Scientist: Which surface of bacterial elongation factor Ts does this 66-residue minibinder cover?

The target: MTDIKLLKQIREETQASIVDIKKALEETKDDYKKALEWLKKHGIEKAEKKQDRKTSQGLVESYIHQNGKVGAMVILLCETDFVAKTDEFKKLAHEVAMQVVAMNPKDVAALLKQEYIRDNSLTIEKLVKSVIGKLGENITVKNISRLEI

The starting binder: SRERRELMAPLLERRDMLEREMRVHQMMLAAARRQNAGSAEDIEEEIERLREHQEEVRADIEAVRQ

Predicted starting complex, target first:
Amino acid sequence: MTDIKLLKQIREETQASIVDIKKALEETKDDYKKALEWLKKHGIEKAEKKQDRKTSQGLVESYIHQNGKVGAMVILLCETDFVAKTDEFKKLAHEVAMQVVAMNPKDVAALLKQEYIRDNSLTIEKLVKSVIGKLGENITVKNISRLEI
Amino acid sequence: SRERRELMAPLLERRDMLEREMRVHQMMLAAARRQNAGSAEDIEEEIERLREHQEEVRADIEAVRQ
């Protein structure tokens, strides 16, 4: 039985499934740092396997820049209503809307190829995949819209 | 024990939400089949995906109990 306190700590940091955390600890002989690296890689691999799953739940998110002169809306989809209501999903939707305001991509394909404004080491596509790995459901950006004065 | 309860609560919430979604989809499937609607195949695929999520959350619940 894995130490429940360590398991909870990794769960809070990674949002990985309990089963996956136990597997990571087994594979890395309870090495905390190696387990985190294992889960990161495993999450991306899982996200790539889920890319063809249909997404029919989600939310519409809007962001208006504080000056009131530029705004965006995005449709972010996932597989279940449960994930759509999570804080992590809502945060991703908000970050994508902010990216659209800041970088003015012409469409979703262009958006996905952009470097994320908060972390230039990630494209928006990779940002989305990281959240897919955390939440265990496919996530798609269905549509974006941007308005400015 | 506090840690176990804190891990368990969101899993039980997800389990209950998935059960509600499954019931809605089963009702939607029954209606689609009565009307011979072309949407029945899509609903069946969603039900299978929900079963996969149910199995995942059940495994996590069991893993917390172990």

Colleague: Its two helices span the target's helical patch from Ile4 to Lys22 and a region around Phe82, bordered by acidic Glu79, Asp81 and Glu137 and basic Arg53 and Lys54. All structures and outcomes here are computed predictions, plausible but unconfirmed by measurement.

Scientist: Each candidate mutates the best binder so far, the parent. What about Glu3→Ala, Met17→Trp, Arg49→Glu and Ala63→Trp together?

Colleague: On the target, Glu3 touches Ile4, Lys5 and Lys8; Met17 touches Phe82; Arg49 pairs with Glu79; and Ala63 meets Ile18 and Lys22. Computed binding goes down sharply. No reliable pose emerges, and the group cannot show which mutation is responsible.

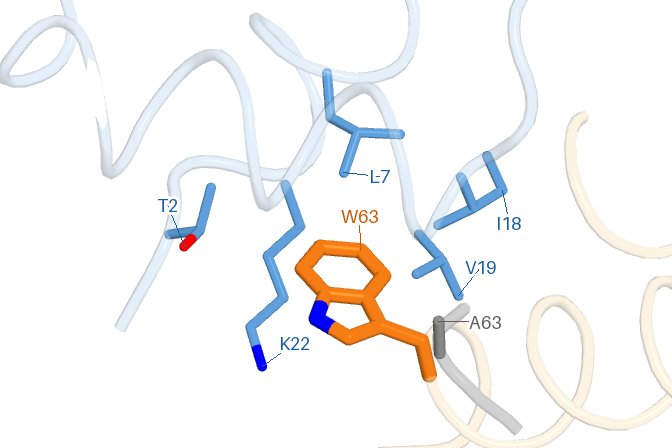
Ala63→Trp near target Ile18, Val19 and Lys22, with the old side chain gray, the new orange and target residues blue. The close-ups each come from a single predicted structure, whose polar contacts are dashed; a bond that most other predictions lack is treated as absent in the text.

Scientist: And Ala63→Trp alone?

Colleague: This second-helix alanine rests against target Ile18 and Lys22, its backbone hydrogen-bonding to the lysine. The candidate comes out far behind in the prediction, with no dependable placement. Tryptophan is probably too bulky here.

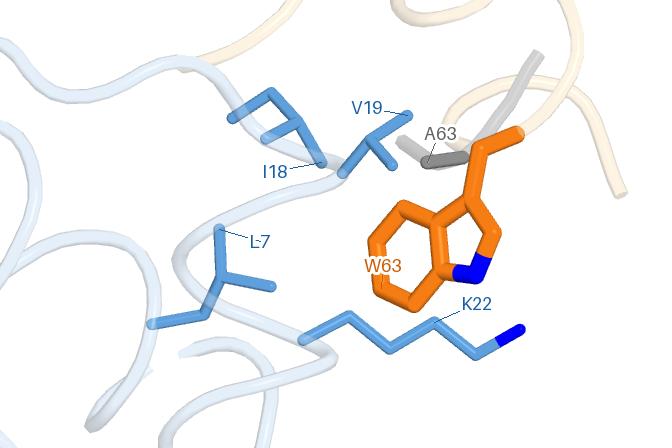
Ala63→Trp beside target Leu7, Ile18, Val19 and Lys22.

Scientist: What of Glu3→Asp, Ala59→Trp, Asp60→Val and Ala63→Trp?

Colleague: Besides the Glu3 and Ala63 contacts, Ala59 grazes target Val19, and Asp60 hydrogen-bonds to the target backbone at Ile18 and Val19. The modelled interface deteriorates severely, leaving the pose uncertain. Trp63 alone could account for that.

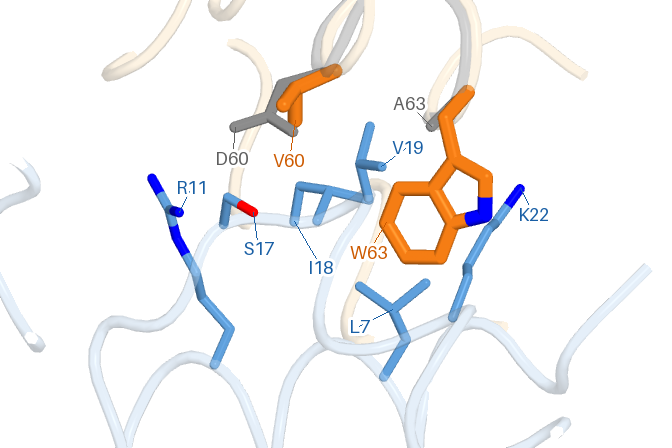
Asp60→Val and Ala63→Trp, laid onto the parent's pose near target Ile18, Val19 and Lys22.

Scientist: How does Glu45→Arg fare?

Colleague: Glu45, in the second helix, forms a salt bridge with target Lys54. Computed binding goes up greatly, and this becomes the parent. Arg45 sits near that lysine's like charge, which hardly explains the gain. Shifts elsewhere may: Leu18 reaches target Phe82, Arg49 meets target Thr80, and Asp60 pairs with target Arg11, although some other polar contacts disappear.

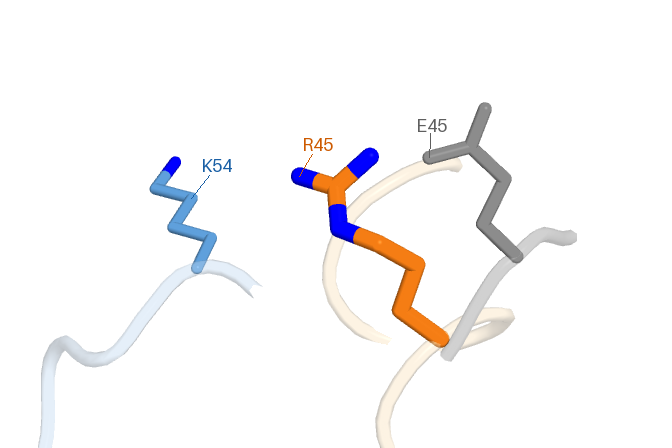
Glu45→Arg beside target Lys54.

Scientist: And Arg49→Leu, one turn along?

Colleague: Arg49 lies against target Arg53, Glu79 and Thr80, salt-bridging Glu79. The mutation is predicted to be harmless, but isn't kept. Leucine retains the Glu79 and Thr80 packing while Arg45 takes over the bridge, perhaps compensating.

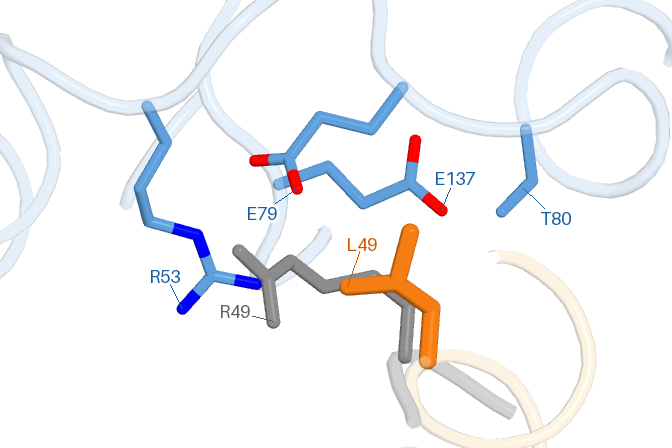
Arg49→Leu among target Arg53, Glu79 and Thr80.

Scientist: What does Ala37→Ser do?

Colleague: Ala37 sits in the binder's loop, without lasting target contact. Computed binding holds level, and the parent stays. Serine makes no lasting contact either.

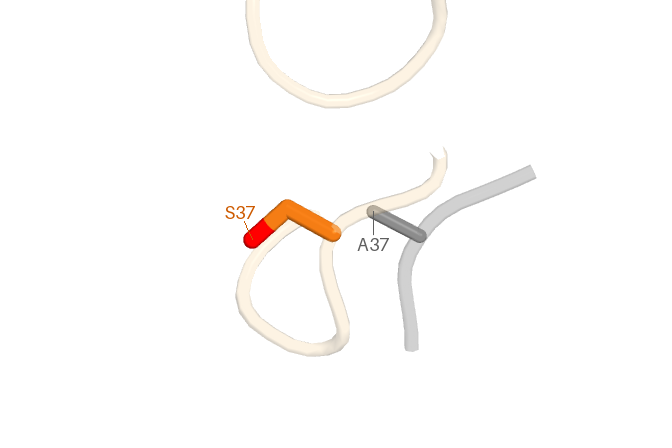
Ala37→Ser, with no target residue nearby.

Scientist: What about Met17→Ala?

Colleague: Met17, in the first helix, leans on target Phe82. This candidate is predicted to bind much more weakly. Alanine still touches the ring, but Leu18 loses it, and Arg49 loses its bridge to target Glu79 and contact with Thr80. Those losses may outweigh the contacts gained elsewhere.

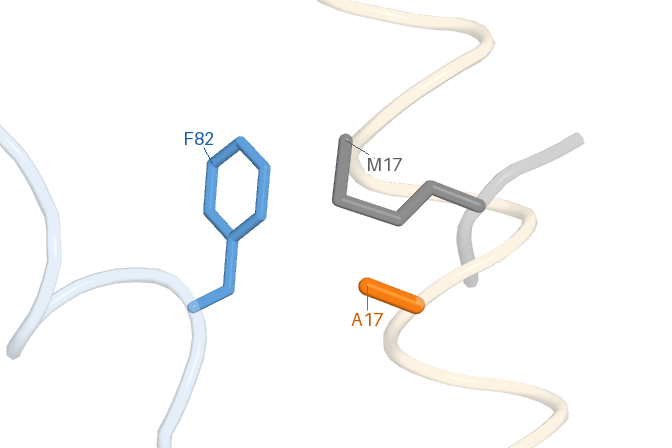
Met17→Ala beside target Phe82.

Scientist: And His25→Lys?

Colleague: His25, further along that helix, has no consistent target partner. The modelled interface improves, so Lys25 joins Arg45 in the parent. The long, positive side chain forms a salt bridge with target Asp81, the likely source of the gain.

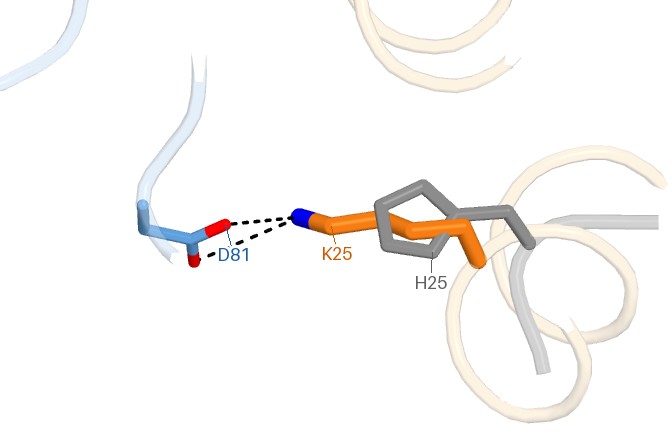
His25→Lys beside target Asp81.

Scientist: How about Val57→Leu?

Colleague: Val57, in the second helix, doesn't regularly touch the target. The prediction is about even, and valine stays. Leucine finds no partner either, and Asp60's bridge to target Arg11 disappears at no evident cost.

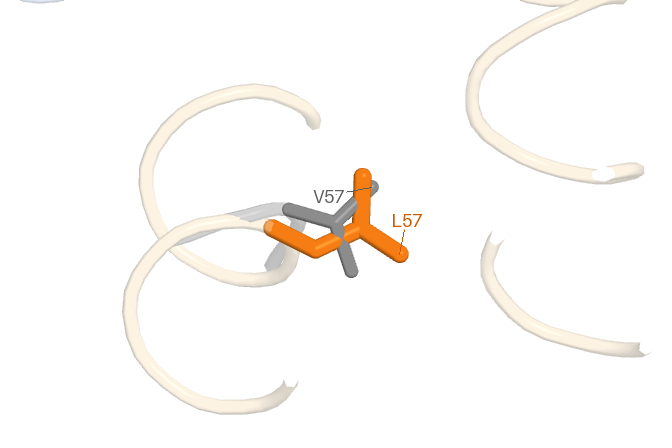
Val57→Leu, with no target residue close enough to draw.

Scientist: What happens with Glu21→Ala?

Colleague: Glu21 contacts target Phe82 from the first helix. Computed binding scarcely moves, leaving the parent unchanged. Alanine also touches the ring, suggesting the acid is dispensable.

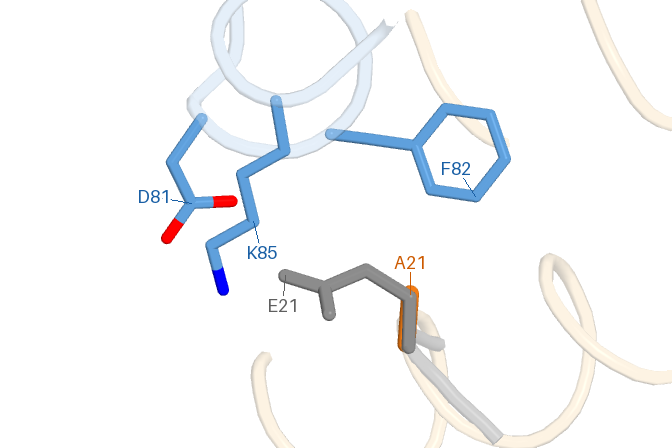
Glu21→Ala near target Asp81, Phe82 and Lys85.

Scientist: And Asp42→Ser?

Colleague: Asp42, early in the second helix, pairs with target Lys54. The swap is predicted to be harmless, though it isn't adopted. That salt bridge goes, as does Glu46's hydrogen bond to target Gln57, so neither seems essential.

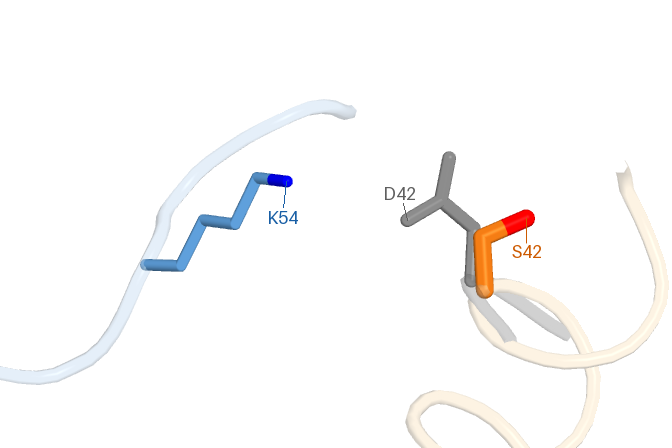
Asp42→Ser near target Lys54.

Scientist: What about Leu7→Arg, Glu19→Leu, Glu46→Arg and His53→Leu?

Colleague: Binder Leu7 nestles among target Ile4, Leu7, Lys8 and Arg11, while Glu19 has no stable partner. Glu46 hydrogen-bonds to target Gln57, and His53 to target Glu137. The candidate falls far behind in the prediction, without a trustworthy pose. Putting charge into Leu7's packing site or losing those bonds could be responsible, but no mutation is isolated.

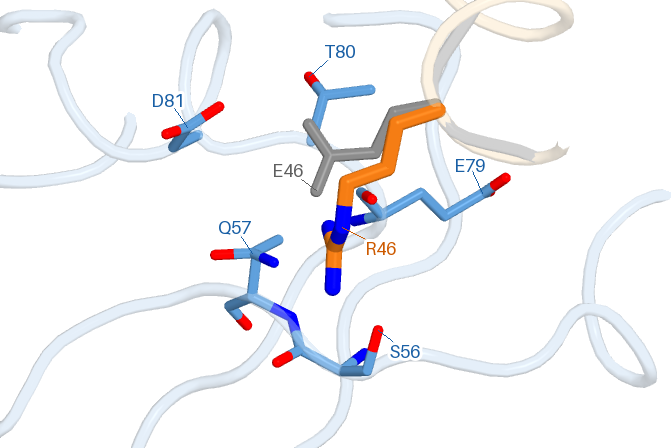
Glu46→Arg, laid onto the parent's pose near target Gln57, Thr80 and Asp81.

Scientist: How does Asp60→Ser fare?

Colleague: Asp60 bridges to target Arg11, touches Ser17 and Ile18, and hydrogen-bonds to the Ile18 and Val19 backbone. Computed binding goes down. Serine only brushes those last two, and Ala63 loses its packing. A shorter, neutral group probably cannot anchor this helix end as well.

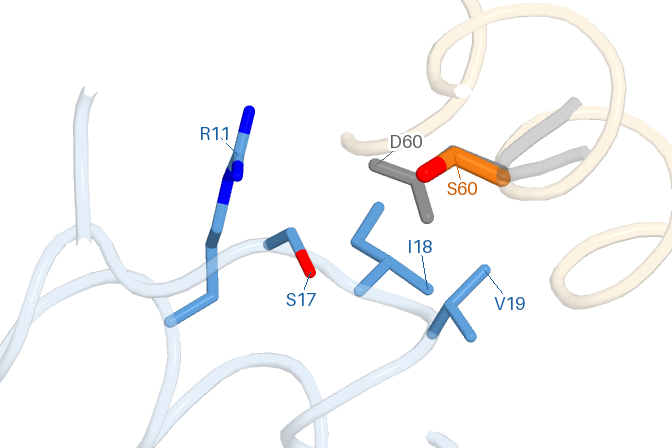
Asp60→Ser near target Arg11, Ser17, Ile18 and Val19.

Scientist: And Met17→Ala on the current parent?

Colleague: With Lys25 present, Met17 only skims target Phe82. Computed binding is essentially unchanged, and methionine stays. Alanine contacts the ring. Perhaps Lys25's salt bridge steadies this region, making methionine less important than before.

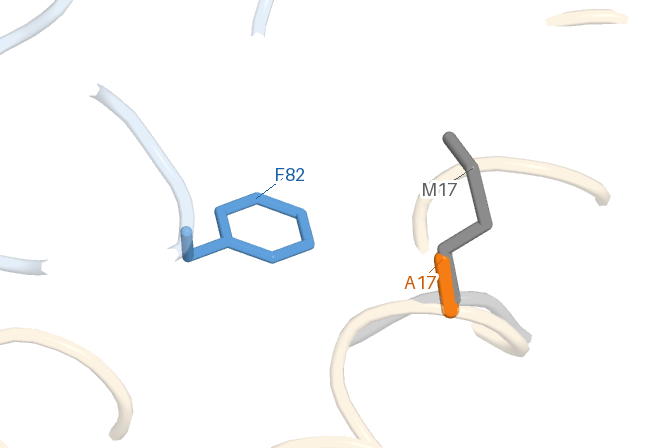
Met17→Ala next to target Phe82.

Scientist: What of Arg14→Leu, Glu21→Ala, Gly38→Pro and Glu46→Gln?

Colleague: Arg14 and Glu21 touch target Phe82, and Gly38 starts the second helix without a target partner. Glu46 contacts target Gln57 and Thr80, near negative Asp81. The combination is predicted to be helpful and becomes the parent. Leu14 and Ala21 meet Phe82, Pro38 stays unengaged, and Gln46 hydrogen-bonds to Asp81's backbone. Asp42 trades target Lys54 for hydrogen bonds to Ser56 and Gln57. Less repulsion and greasier surroundings for the ring may contribute, but the credit belongs to the group.

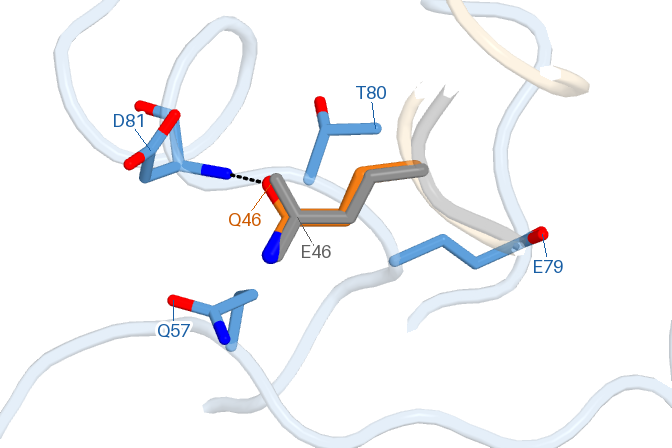
Glu46→Gln among target Gln57, Glu79, Thr80 and Asp81.

Scientist: And Gln66→Ala?

Colleague: The binder's terminal glutamine grazes target Lys22. The modelled interface is no better or worse, so the parent stands. Alanine's contact is equally marginal.

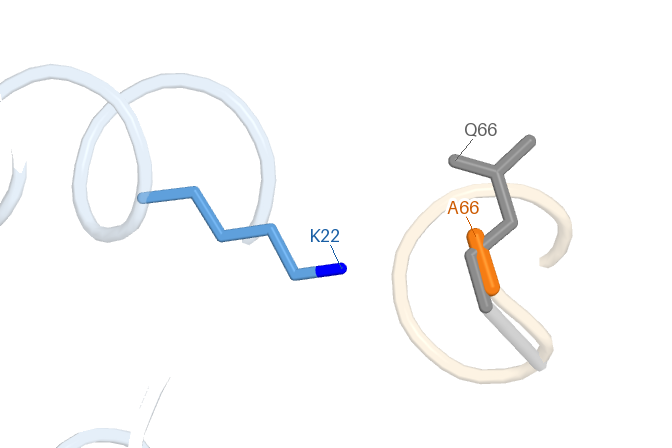
Gln66→Ala near target Lys22.

Scientist: How about Gln46→Arg, Ala59→Glu, Asp60→Thr and Val64→Met?

Colleague: Gln46 and Asp60 both hydrogen-bond to the target backbone, Ala59 brushes target Val19, and Val64 rests on target Ile18. Computed binding drops steeply, and no convincing pose remains. Losing Asp60 is a plausible cause, given the serine result, though the other mutations may matter.

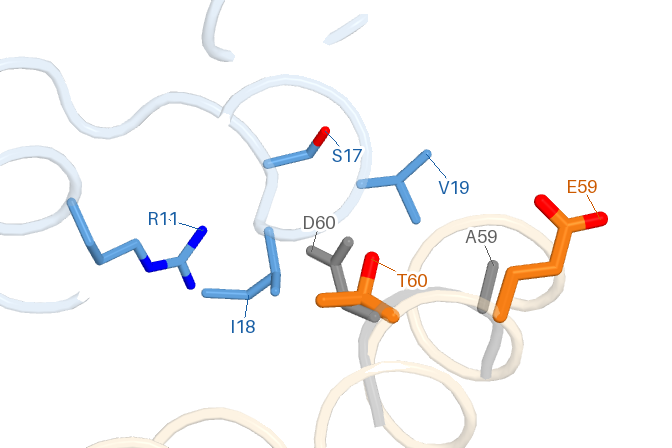
Asp60→Thr and Ala59→Glu, laid onto the parent's pose near target Arg11, Ile18 and Val19.

Scientist: What does Leu11→Ile do?

Colleague: Leu11, in the first helix, lightly touches target Arg11 and Ile18. The candidate comes out level in the prediction and isn't kept. Isoleucine packs more fully against both, while Glu6 loses packing on target Lys8, possibly an even trade.

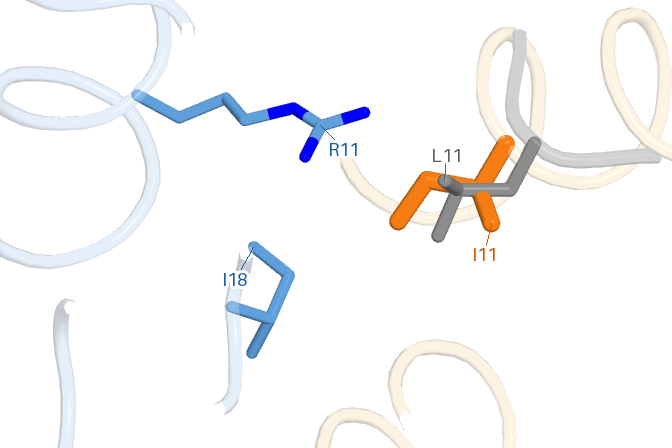
Leu11→Ile beside target Arg11 and Ile18.

Scientist: Which design is best overall?

Colleague: The one carrying Arg14→Leu, Glu21→Ala, His25→Lys, Gly38→Pro, Glu45→Arg and Glu46→Gln. It is predicted to bind far more tightly than the start, with a confidently modelled interface.

Its sequence: SRERRELMAPLLELRDMLERAMRVKQMMLAAARRQNAPSAEDIERQIERLREHQEEVRADIEAVRQ

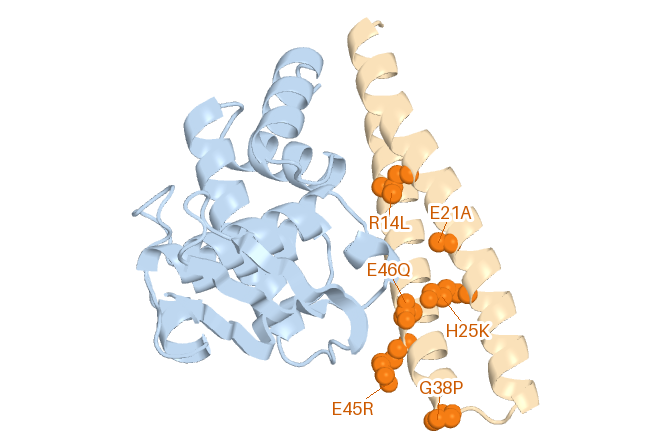
The final complex, with the target pale blue, the binder pale orange and side chains differing from the start as orange spheres.

Scientist: So what does this target want from a binder?

Colleague: At the target's helical patch, the predictions favor aspartate at binder position 60 to grip the backbone, and a small residue at 63. Binder Leu7 and Val64 supply nonpolar packing there, though neither is mutated alone.

Around target Phe82, they favor nonpolar side chains at binder positions 14, 17, 18, 21 and 50, with Lys25 and Gln46 engaging target Asp81 and His53 bonding to target Glu137. Arginine is strongly preferred to glutamate at 45 despite nearby target Lys54, so simple charge matching can mislead. Positions 42 and 49 tolerate losing their salt bridges.

The predictions argue against bulk at 63, against replacing Asp60, and against trimming Met17 in a design that lacks Lys25.